The starting design was a 75-residue minibinder that lay against its target, NADH dehydrogenase subunit E (possibly just one domain of it), with two helices. All structures here are models, and every reported gain, loss or neutral effect is a computed estimate rather than a measurement.

Target sequence: MKKFALGTVMALATVLSAGHASAQTALKDVAHVRDGIIAVGMAYEISEQCDSIRARLFRGYSYLQSLRSHASGLGFSDDEIDAYINDDAEKDRLEGIARAQLVALGAVADDSESYCAVGRAQIAANTRVGWLLR

Starting binder: QNPVDFFLIVYIMMANFDDIDRIIRLVIRLFRRRFFDDDDDDSDDGDDDDEIEEEIDEVLADFLDRARRRLLRRQ

Folding the sequences together gives this model.
Amino acid sequence: MKKFALGTVMALATVLSAGHASAQTALKDVAHVRDGIIAVGMAYEISEQCDSIRARLFRGYSYLQSLRSHASGLGFSDDEIDAYINDDAEKDRLEGIARAQLVALGAVADDSESYCAVGRAQIAANTRVGWLLR
Amino acid sequence: QNPVDFFLIVYIMMANFDDIDRIIRLVIRLFRRRFFDDDDDDSDDGDDDDEIEEEIDEVLADFLDRARRRLLRRQ
């Protein structure tokens, strides 16, 4: 019973496994990338809350590019990096860490001067966060 | 004042590296045209680098603010 003459084109099952980065060492667990994103976010929040301190956006951009290059050097594909960037649960997790670190450094919600004091201390200590500020 | 805005700029930068790189290259090119057209044999790279960075930062701030507004309108 056959109503098909077979013009069945063999689907090419090409498995392109080359370059597949290990999802088991997931990008969210790469400390250099995670800590760097947190630092850029902390610097930006300081600049938003403190009118006398500005974010060095070119430095932030350049540094974030270096973090992407680091992920690529570990073998993560562009698709894996883009999926990480678009992961809302991961964004929320890193934001929570950044906020907790700002609080530990002395930031107080709705107190702009507390953010200025944190920013000045970071600049004076030349931390990664301070290096992103002026 | 939504916590989502706290980190949104970081992810906007990471999602738009190519567009941001093009903007930065354009700003640098236009800035250099202004200095070279002044018949000036420029050897003072330190002051020019600070001015270029400030110009880049201003253009990036505007780009990121517009990008953030577009994303927030969709939510």

The binder's first helix supplied most of the nonpolar contact. F6, F7, V10, Y11, M13, M14 and F17 covered a target surface that included I37, V40, Y61, L64, I85 and L94. The second helix rested on target L57 and F58, with its acidic E53, E54 and D57 reaching toward target R56, R59 and R134.

Each mutant was compared with the template, meaning the best design up to that point, beginning with the starting design. Changes always refer to binder residues.

## Mutant 1: F6A, F17M

Both changes removed an aromatic ring from the first helix. F6 had touched target E45, E95, A98 and L102, while F17 had lain against target Y61, L64, Q65 and R68.

The pair was predicted to be strongly affinity-lowering, and the template was kept. The mutant could not be placed on the target with confidence, so there were no new contacts to read. Losing two large side chains at once may have left this version of the helix too little to hold on with.

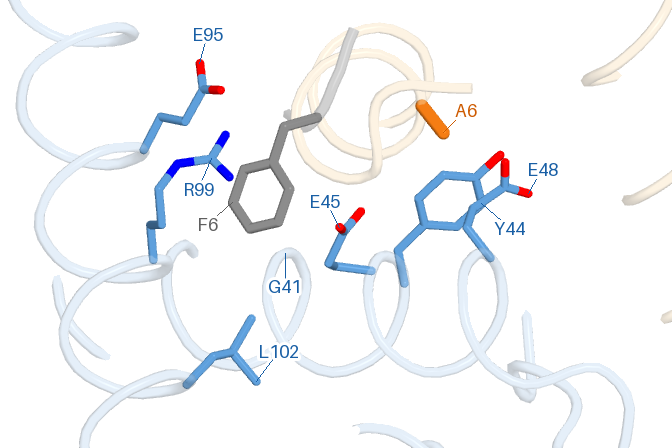
F6A, with the mutant laid onto the earlier pose near target E45, E95 and L102; the old side chain is gray, the new one orange and target residues blue. In every panel, a dashed line is a polar contact in that particular model; a bond that most other predictions lack is treated as absent in the text.

## Mutant 2: F7Y, I9V, D57L

F7 had sat among target I37, G41, L94, E95 and A98, and I9 against target Y44. Binder D57 had hydrogen-bonded to the backbone of target L57 and F58 and paired with target R134.

With these three changes, predicted binding suffered badly, and the template stood. Again no reliable pose emerged. Leucine cannot make the aspartate's polar bonds, and tyrosine brings a hydroxyl to a largely nonpolar site. Either could have been costly, as could the shorter valine.

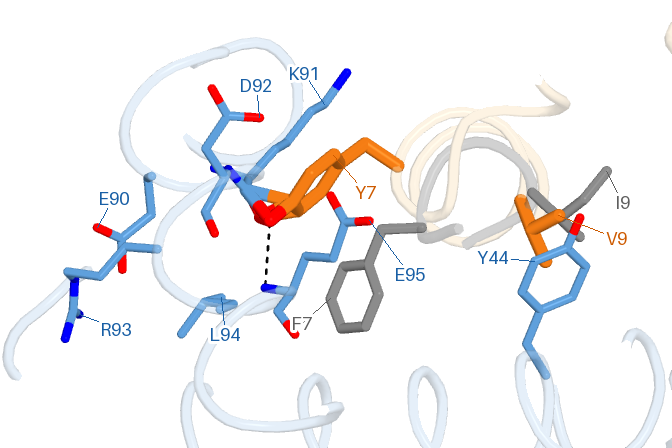
F7Y and I9V, shown with target Y44, K91, L94 and E95.

## Mutant 3: F17H, I24E, L60M

F17 had covered the patch around target Y61 and L64, I24 had touched target F58 and Y61, and L60 had rested on target L57.

The binder ended up binding far worse in the prediction, so none of these was kept. H17 made no steady contact. E24 hydrogen-bonded to target Y61 but left F58, and M60 reached both L57 and Y61. The likely cost was putting polar groups on a hydrophobic face, which a new hydrogen bond need not repay.

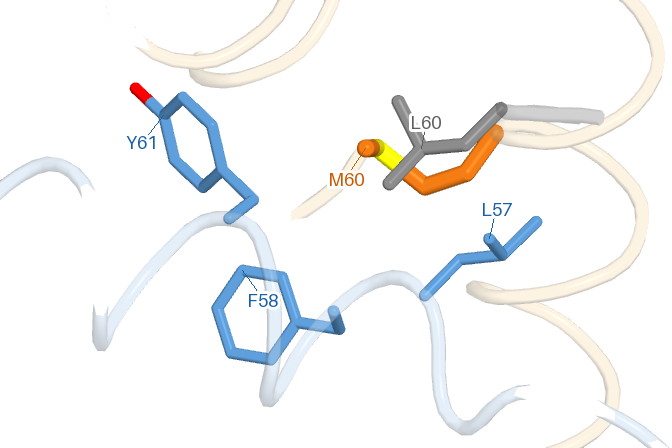
L60M beside target L57, F58 and Y61.

## Mutant 4: V4G, M14L, A15R

V4, in a loop, had only grazed target E95. M14 had packed against target I37, L64 and I85, and A15 had no steady partner.

Making these changes sent predicted binding up, and this mutant became the template. R15 lay against target I85, hydrogen-bonded to its backbone and formed a salt bridge with target D88. L14 kept L64 and I85 but gave up I37, while G4 remained marginal. A long, positive side chain reaching an unused acidic residue is an attractive explanation, although the three changes were never tested apart.

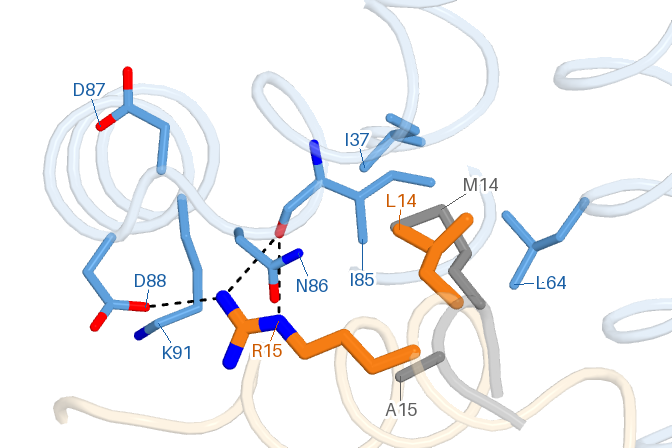
M14L and A15R with target I37, L64, I85 and D88.

## Mutant 5: V10L, D18E, R25K

V10 had packed against target V40 and L64. Neither D18 nor R25 had touched the target steadily.

What these conservative changes produced was weaker predicted binding, and they were dropped. L10 added target I37 to its partners, and E18 and K25 stayed out of contact. However, binder R15 lost its packing on target I85 and its salt bridge to D88. The larger leucine may have nudged the helix, showing how a local gain in contact could carry a cost elsewhere.

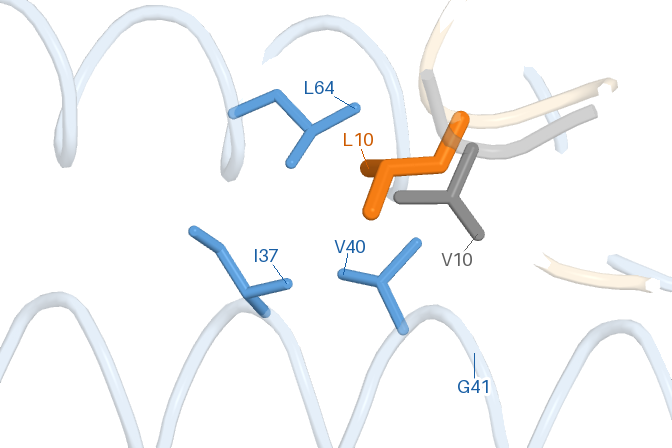
V10L among target I37, V40, G41 and L64.

## Mutant 6: F6P, F36A

In the current template, F6 touched target G41, E45, E95, A98 and R99, with a backbone hydrogen bond to E95. F36 sat in a loop with no steady contact.

The pair was predicted to be affinity-preserving, and the template was unchanged. P6 touched only target Y44 and E45, and A36 made no contact. The ring at position 6 therefore seemed dispensable in this background. Proline was probably tolerated because it fell near the start of the helix, where its missing amide hydrogen matters little.

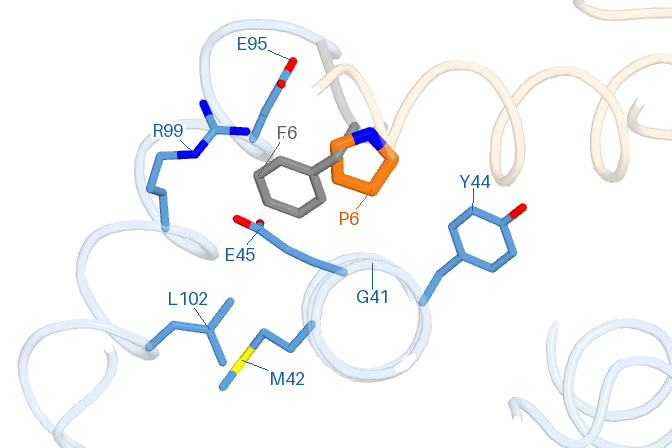
F6P near target Y44, E45, E95 and R99.

## Mutant 7: G4Y, R25D

G4 had just brushed target E95 and R99, and R25 had no steady partner.

On the matter of G4Y with R25D, modelled binding suffered, and the template stayed. Neither new side chain made steady contact, and binder D21 even gained a hydrogen bond to target Y61. The contacts did not explain the loss.

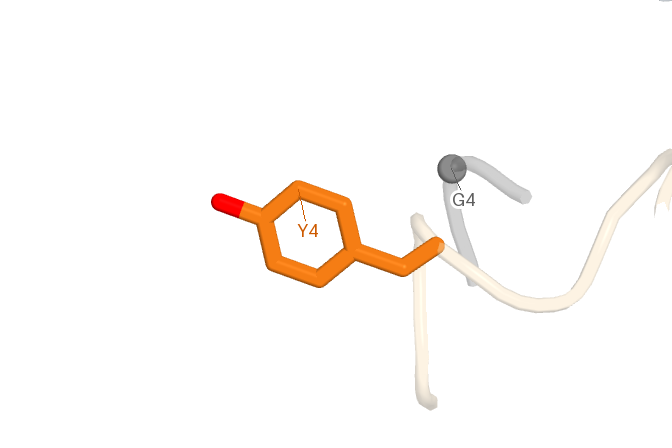
G4Y, with the old binder laid onto the new pose and no target residue close enough to draw.

## Mutant 8: L14V, E53D, R68S

All three changes shortened a side chain. L14 had touched target L64 and I85. E53 had paired with target R56, R59 and R134 and packed on F58. Binder R68 had bonded to target Y44 and E48.

As for this trio, the binder was expected to bind worse, and it was set aside. V14 retained only I85, D53 kept F58 but lost its salt bridges, and S68 no longer made steady contact. Reach was the likely common problem, since even aspartate, with the same charge as glutamate, fell short of the arginines.

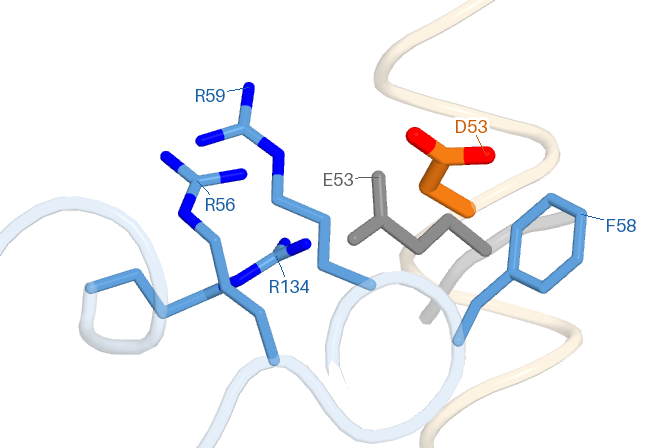
E53D with target R56, F58, R59 and R134.

## Mutant 9: F6A, F17M

The changes of mutant 1 were now made on the template carrying G4, L14 and R15. Here F6 had lain between target E45 and the E95 to R99 stretch, and F17 against target Y61, L64, Q65 and R68.

This time predicted binding went up, and the mutant became the new template. A6 touched target Y44 and E45. M17 packed on target Y61, L64 and Q65 and made a backbone hydrogen bond with Y61. Binder V10 and M13 both gained contact with target Y44, and M13 also reached L57.

Slimmer side chains may have let the helix settle differently, perhaps once R15 offered another anchor. Whatever the mechanism, the same pair had opposite predicted effects in two backgrounds, so a rejected change can deserve another trial after its surroundings have changed.

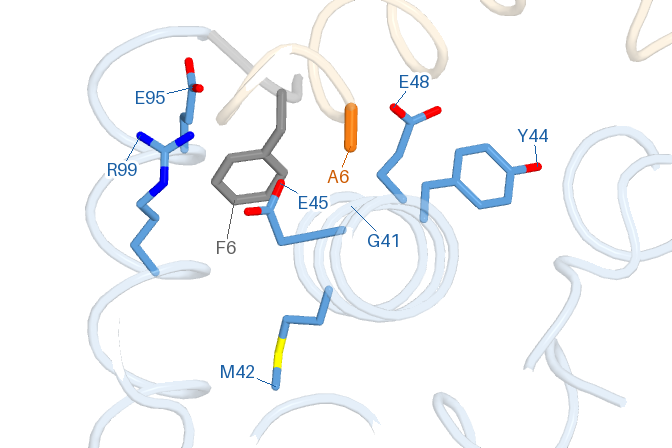
F6A with target G41, Y44, E45 and E95.

## Mutant 10: R34S, D62P

Neither R34, in the first helix, nor D62, in the second, had made steady contact with the target.

What the pair produced was essentially unaltered predicted binding, and the template remained. Both new residues stayed out of contact, although binder E53 lost its salt bridge to target R56. Proline within a helix usually strains it, so this neutral estimate was no assurance about folding.

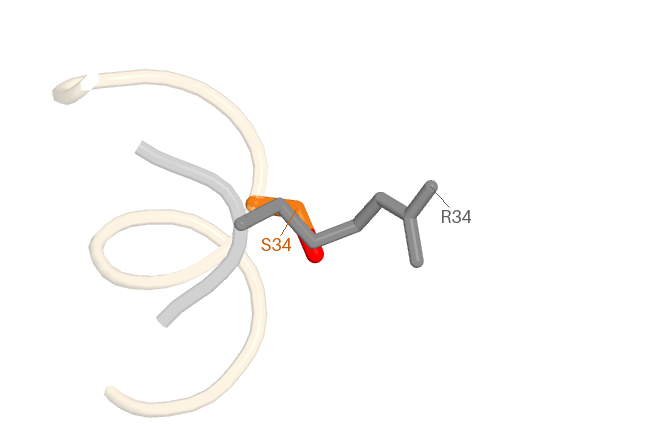
R34S, with no target residue near enough to be drawn.

## Mutant 11: L8E, Y11M

L8 had made only glancing contact with target K91. Y11 had packed against target I37, I85 and K91.

The mutant was predicted to be affinity-preserving and did not replace the template. E8 formed a salt bridge with K91, while M11 held I85 and K91 but lost I37. A gain and a loss may have cancelled, or both may have been small, as exposed salt bridges often are.

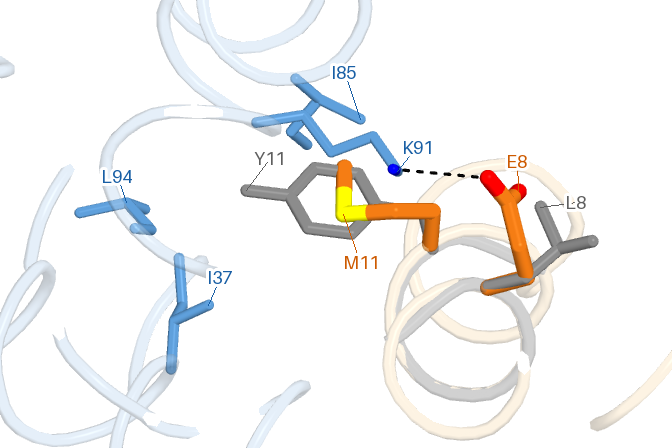
Y11M and L8E beside target I37, I85, K91 and L94.

## Mutant 12: D5W, M13W

D5 had no steady partner, whereas M13 had nestled among target Y44, L57, Y61 and L64.

With the two tryptophans, computed binding suffered heavily, and both were discarded. W5 only grazed target E48. W13 touched target V40, L57, G60 and L64 but lost Y44 and Y61, and binder D21 lost a hydrogen bond to target Q65. The rigid double ring probably fitted poorly in a space that flexible methionine could follow.

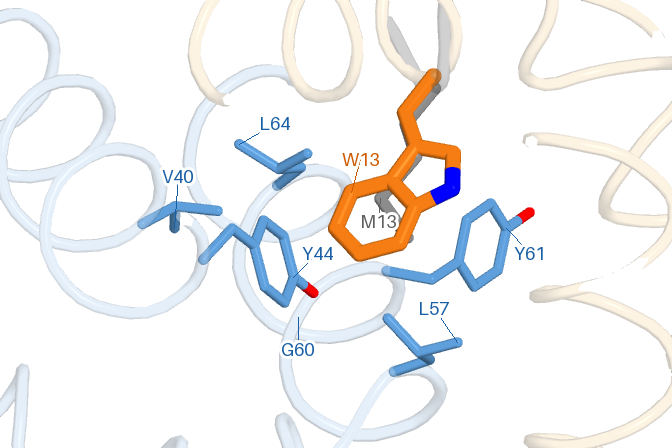
M13W among target V40, Y44, L57, G60, Y61 and L64.

## Mutant 13: I20V, F35V

I20 had packed against target Y61, and F35 had no steady contact.

The binder ended up binding about as well as before in the model, so the template stayed. V20 still touched Y61, suggesting that the extra carbon of isoleucine was not needed. V35 made no contact, and binder E54 lost its salt bridge with target R134 at no evident cost.

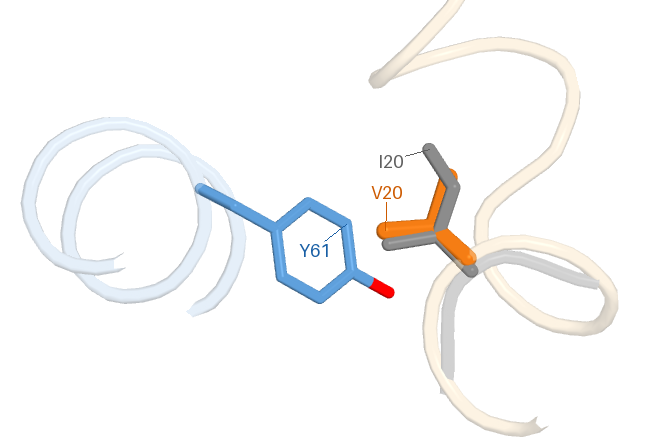
I20V against target Y61.

## Mutant 14: I20V, D50E

The same shortening of I20, next to target Y61, was combined with a change at D50, which had no steady partner.

When these were made, predicted binding stayed put, as did the template. V20 again kept Y61, and E50 found no partner. Binder E53 lost its salt bridges to target R56 and R59, which suggested that those pairings alone did not account for the decline in mutant 8.

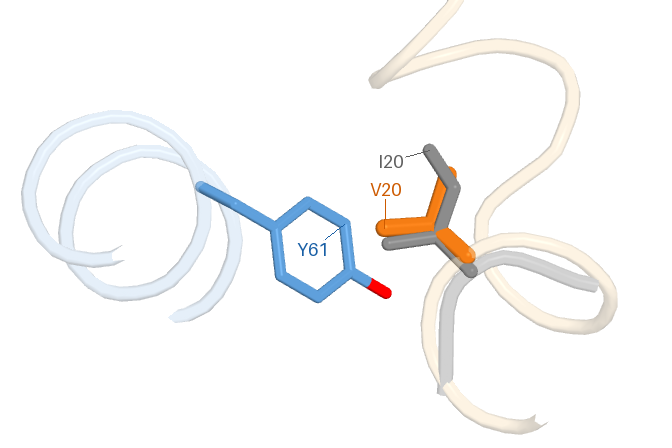
I20V and the neighboring target Y61.

## Mutant 15: L14N, L60F, R68M

L14 had packed on target L64 and I85, L60 had touched target L57, and binder R68 had formed a salt bridge with target E48.

What these changes produced was much weaker predicted binding, and the template was retained. N14 hydrogen-bonded to target R68 and D82 and kept I85, but left L64. F60 spread over target L57, F58 and Y61, and M68 made no steady contact. Binder V10 also lost target V40 and Y44. A polar residue at 14 or extra bulk at 60 may have unseated the first helix, and the lost salt bridge may have added to the cost.

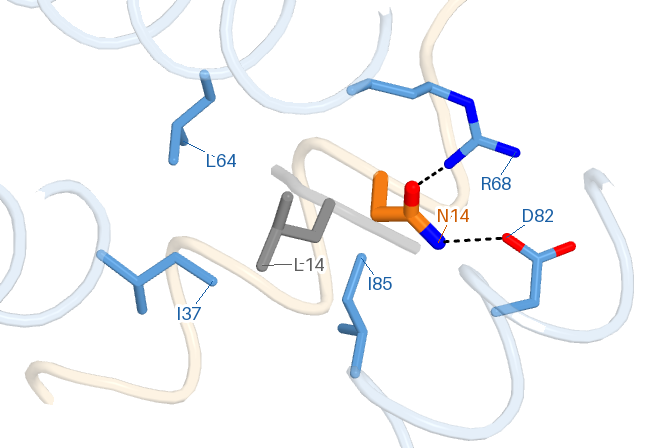
L14N with target L64, R68, D82 and I85.

## Mutant 16: D5G, E58D

Binder D5 and E58, one in each helix, had both lacked steady contact with the target.

The pair was predicted to be affinity-preserving, leaving the template in place. G5 lightly touched target E48, D58 stayed out of contact, and binder F7 picked up target I38. Both positions seemed too peripheral for these changes to matter much.

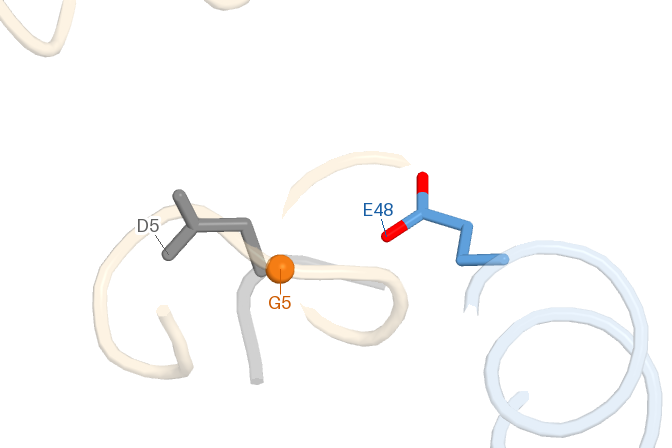
D5G near target E48.

## Mutant 17: F7E, Y11E

F7 had filled the site formed by target I37, G41, L94, E95 and A98. Y11 had lain against target I37, I85 and K91.

On the matter of these two glutamates, predicted binding suffered, and the template stood. Both touched only target K91, with E11 forming a salt bridge to it. Binder R15 lost its bonds to target I85 and D88. Pairing with a lysine apparently could not replace the nonpolar surface that the two rings had covered.

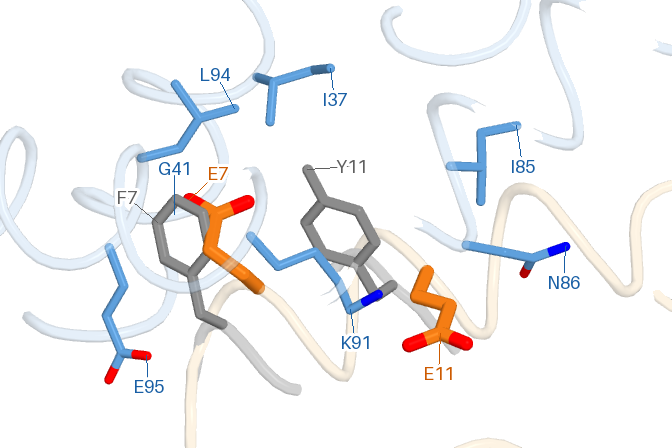
F7E and Y11E with target I37, I85, K91 and L94.

## The resulting design

The best design overall was mutant 9, which carried V4G, M14L and A15R from mutant 4 together with F6A and F17M. It was predicted to bind better than the start, and its interface was modelled with confidence.

Final binder: QNPGDAFLIVYIMLRNMDDIDRIIRLVIRLFRRRFFDDDDDDSDDGDDDDEIEEEIDEVLADFLDRARRRLLRRQ

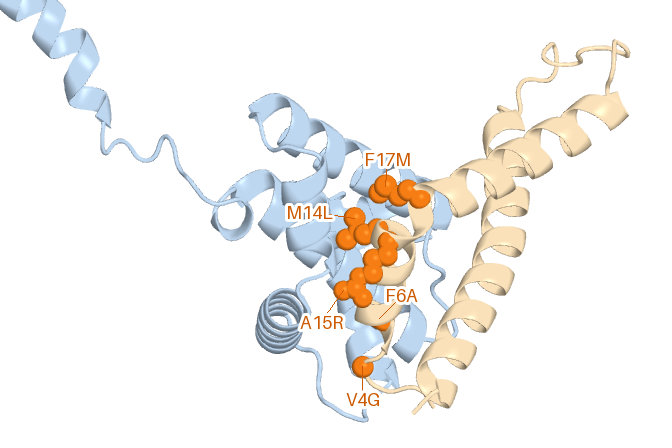
The whole final complex, with the target pale blue, the binder pale orange and the side chains that differ from the start as orange spheres.

## What this target wants

The predictions favored a well-fitted hydrophobic stripe on the binder's first helix, though changes came in groups and single-position preferences remain inferences. The stripe had phenylalanine at 7 against target I37 and L94, compact valine at 10 against V40, and tyrosine at 11 against I85 and K91, where methionine was tolerated alongside L8E. Methionine at 13 and leucine at 14 met target L64, while methionine at 17, isoleucine or valine at 20 and isoleucine at 24 lined target Y61. Alanine at 6 and methionine at 17 were favored only once G4, L14 and R15 were present.

Around that stripe, the favored design placed binder R15 at target I85 and D88, binder D57 at the backbone of target L57 and F58, and binder R68 at target E48, with binder L60 resting on target L57. The salt bridges from binder E53 and E54 appeared more expendable.

The predictions disfavored mutants that put polar or charged side chains at binder positions 7, 11, 14, 17 or 24, added bulk at 10, 13 or 60, or removed the charge at 57 or 68. Several of these gained hydrogen bonds or packing and still fared worse, so a new contact appeared worthwhile only when the rest of the interface stayed seated.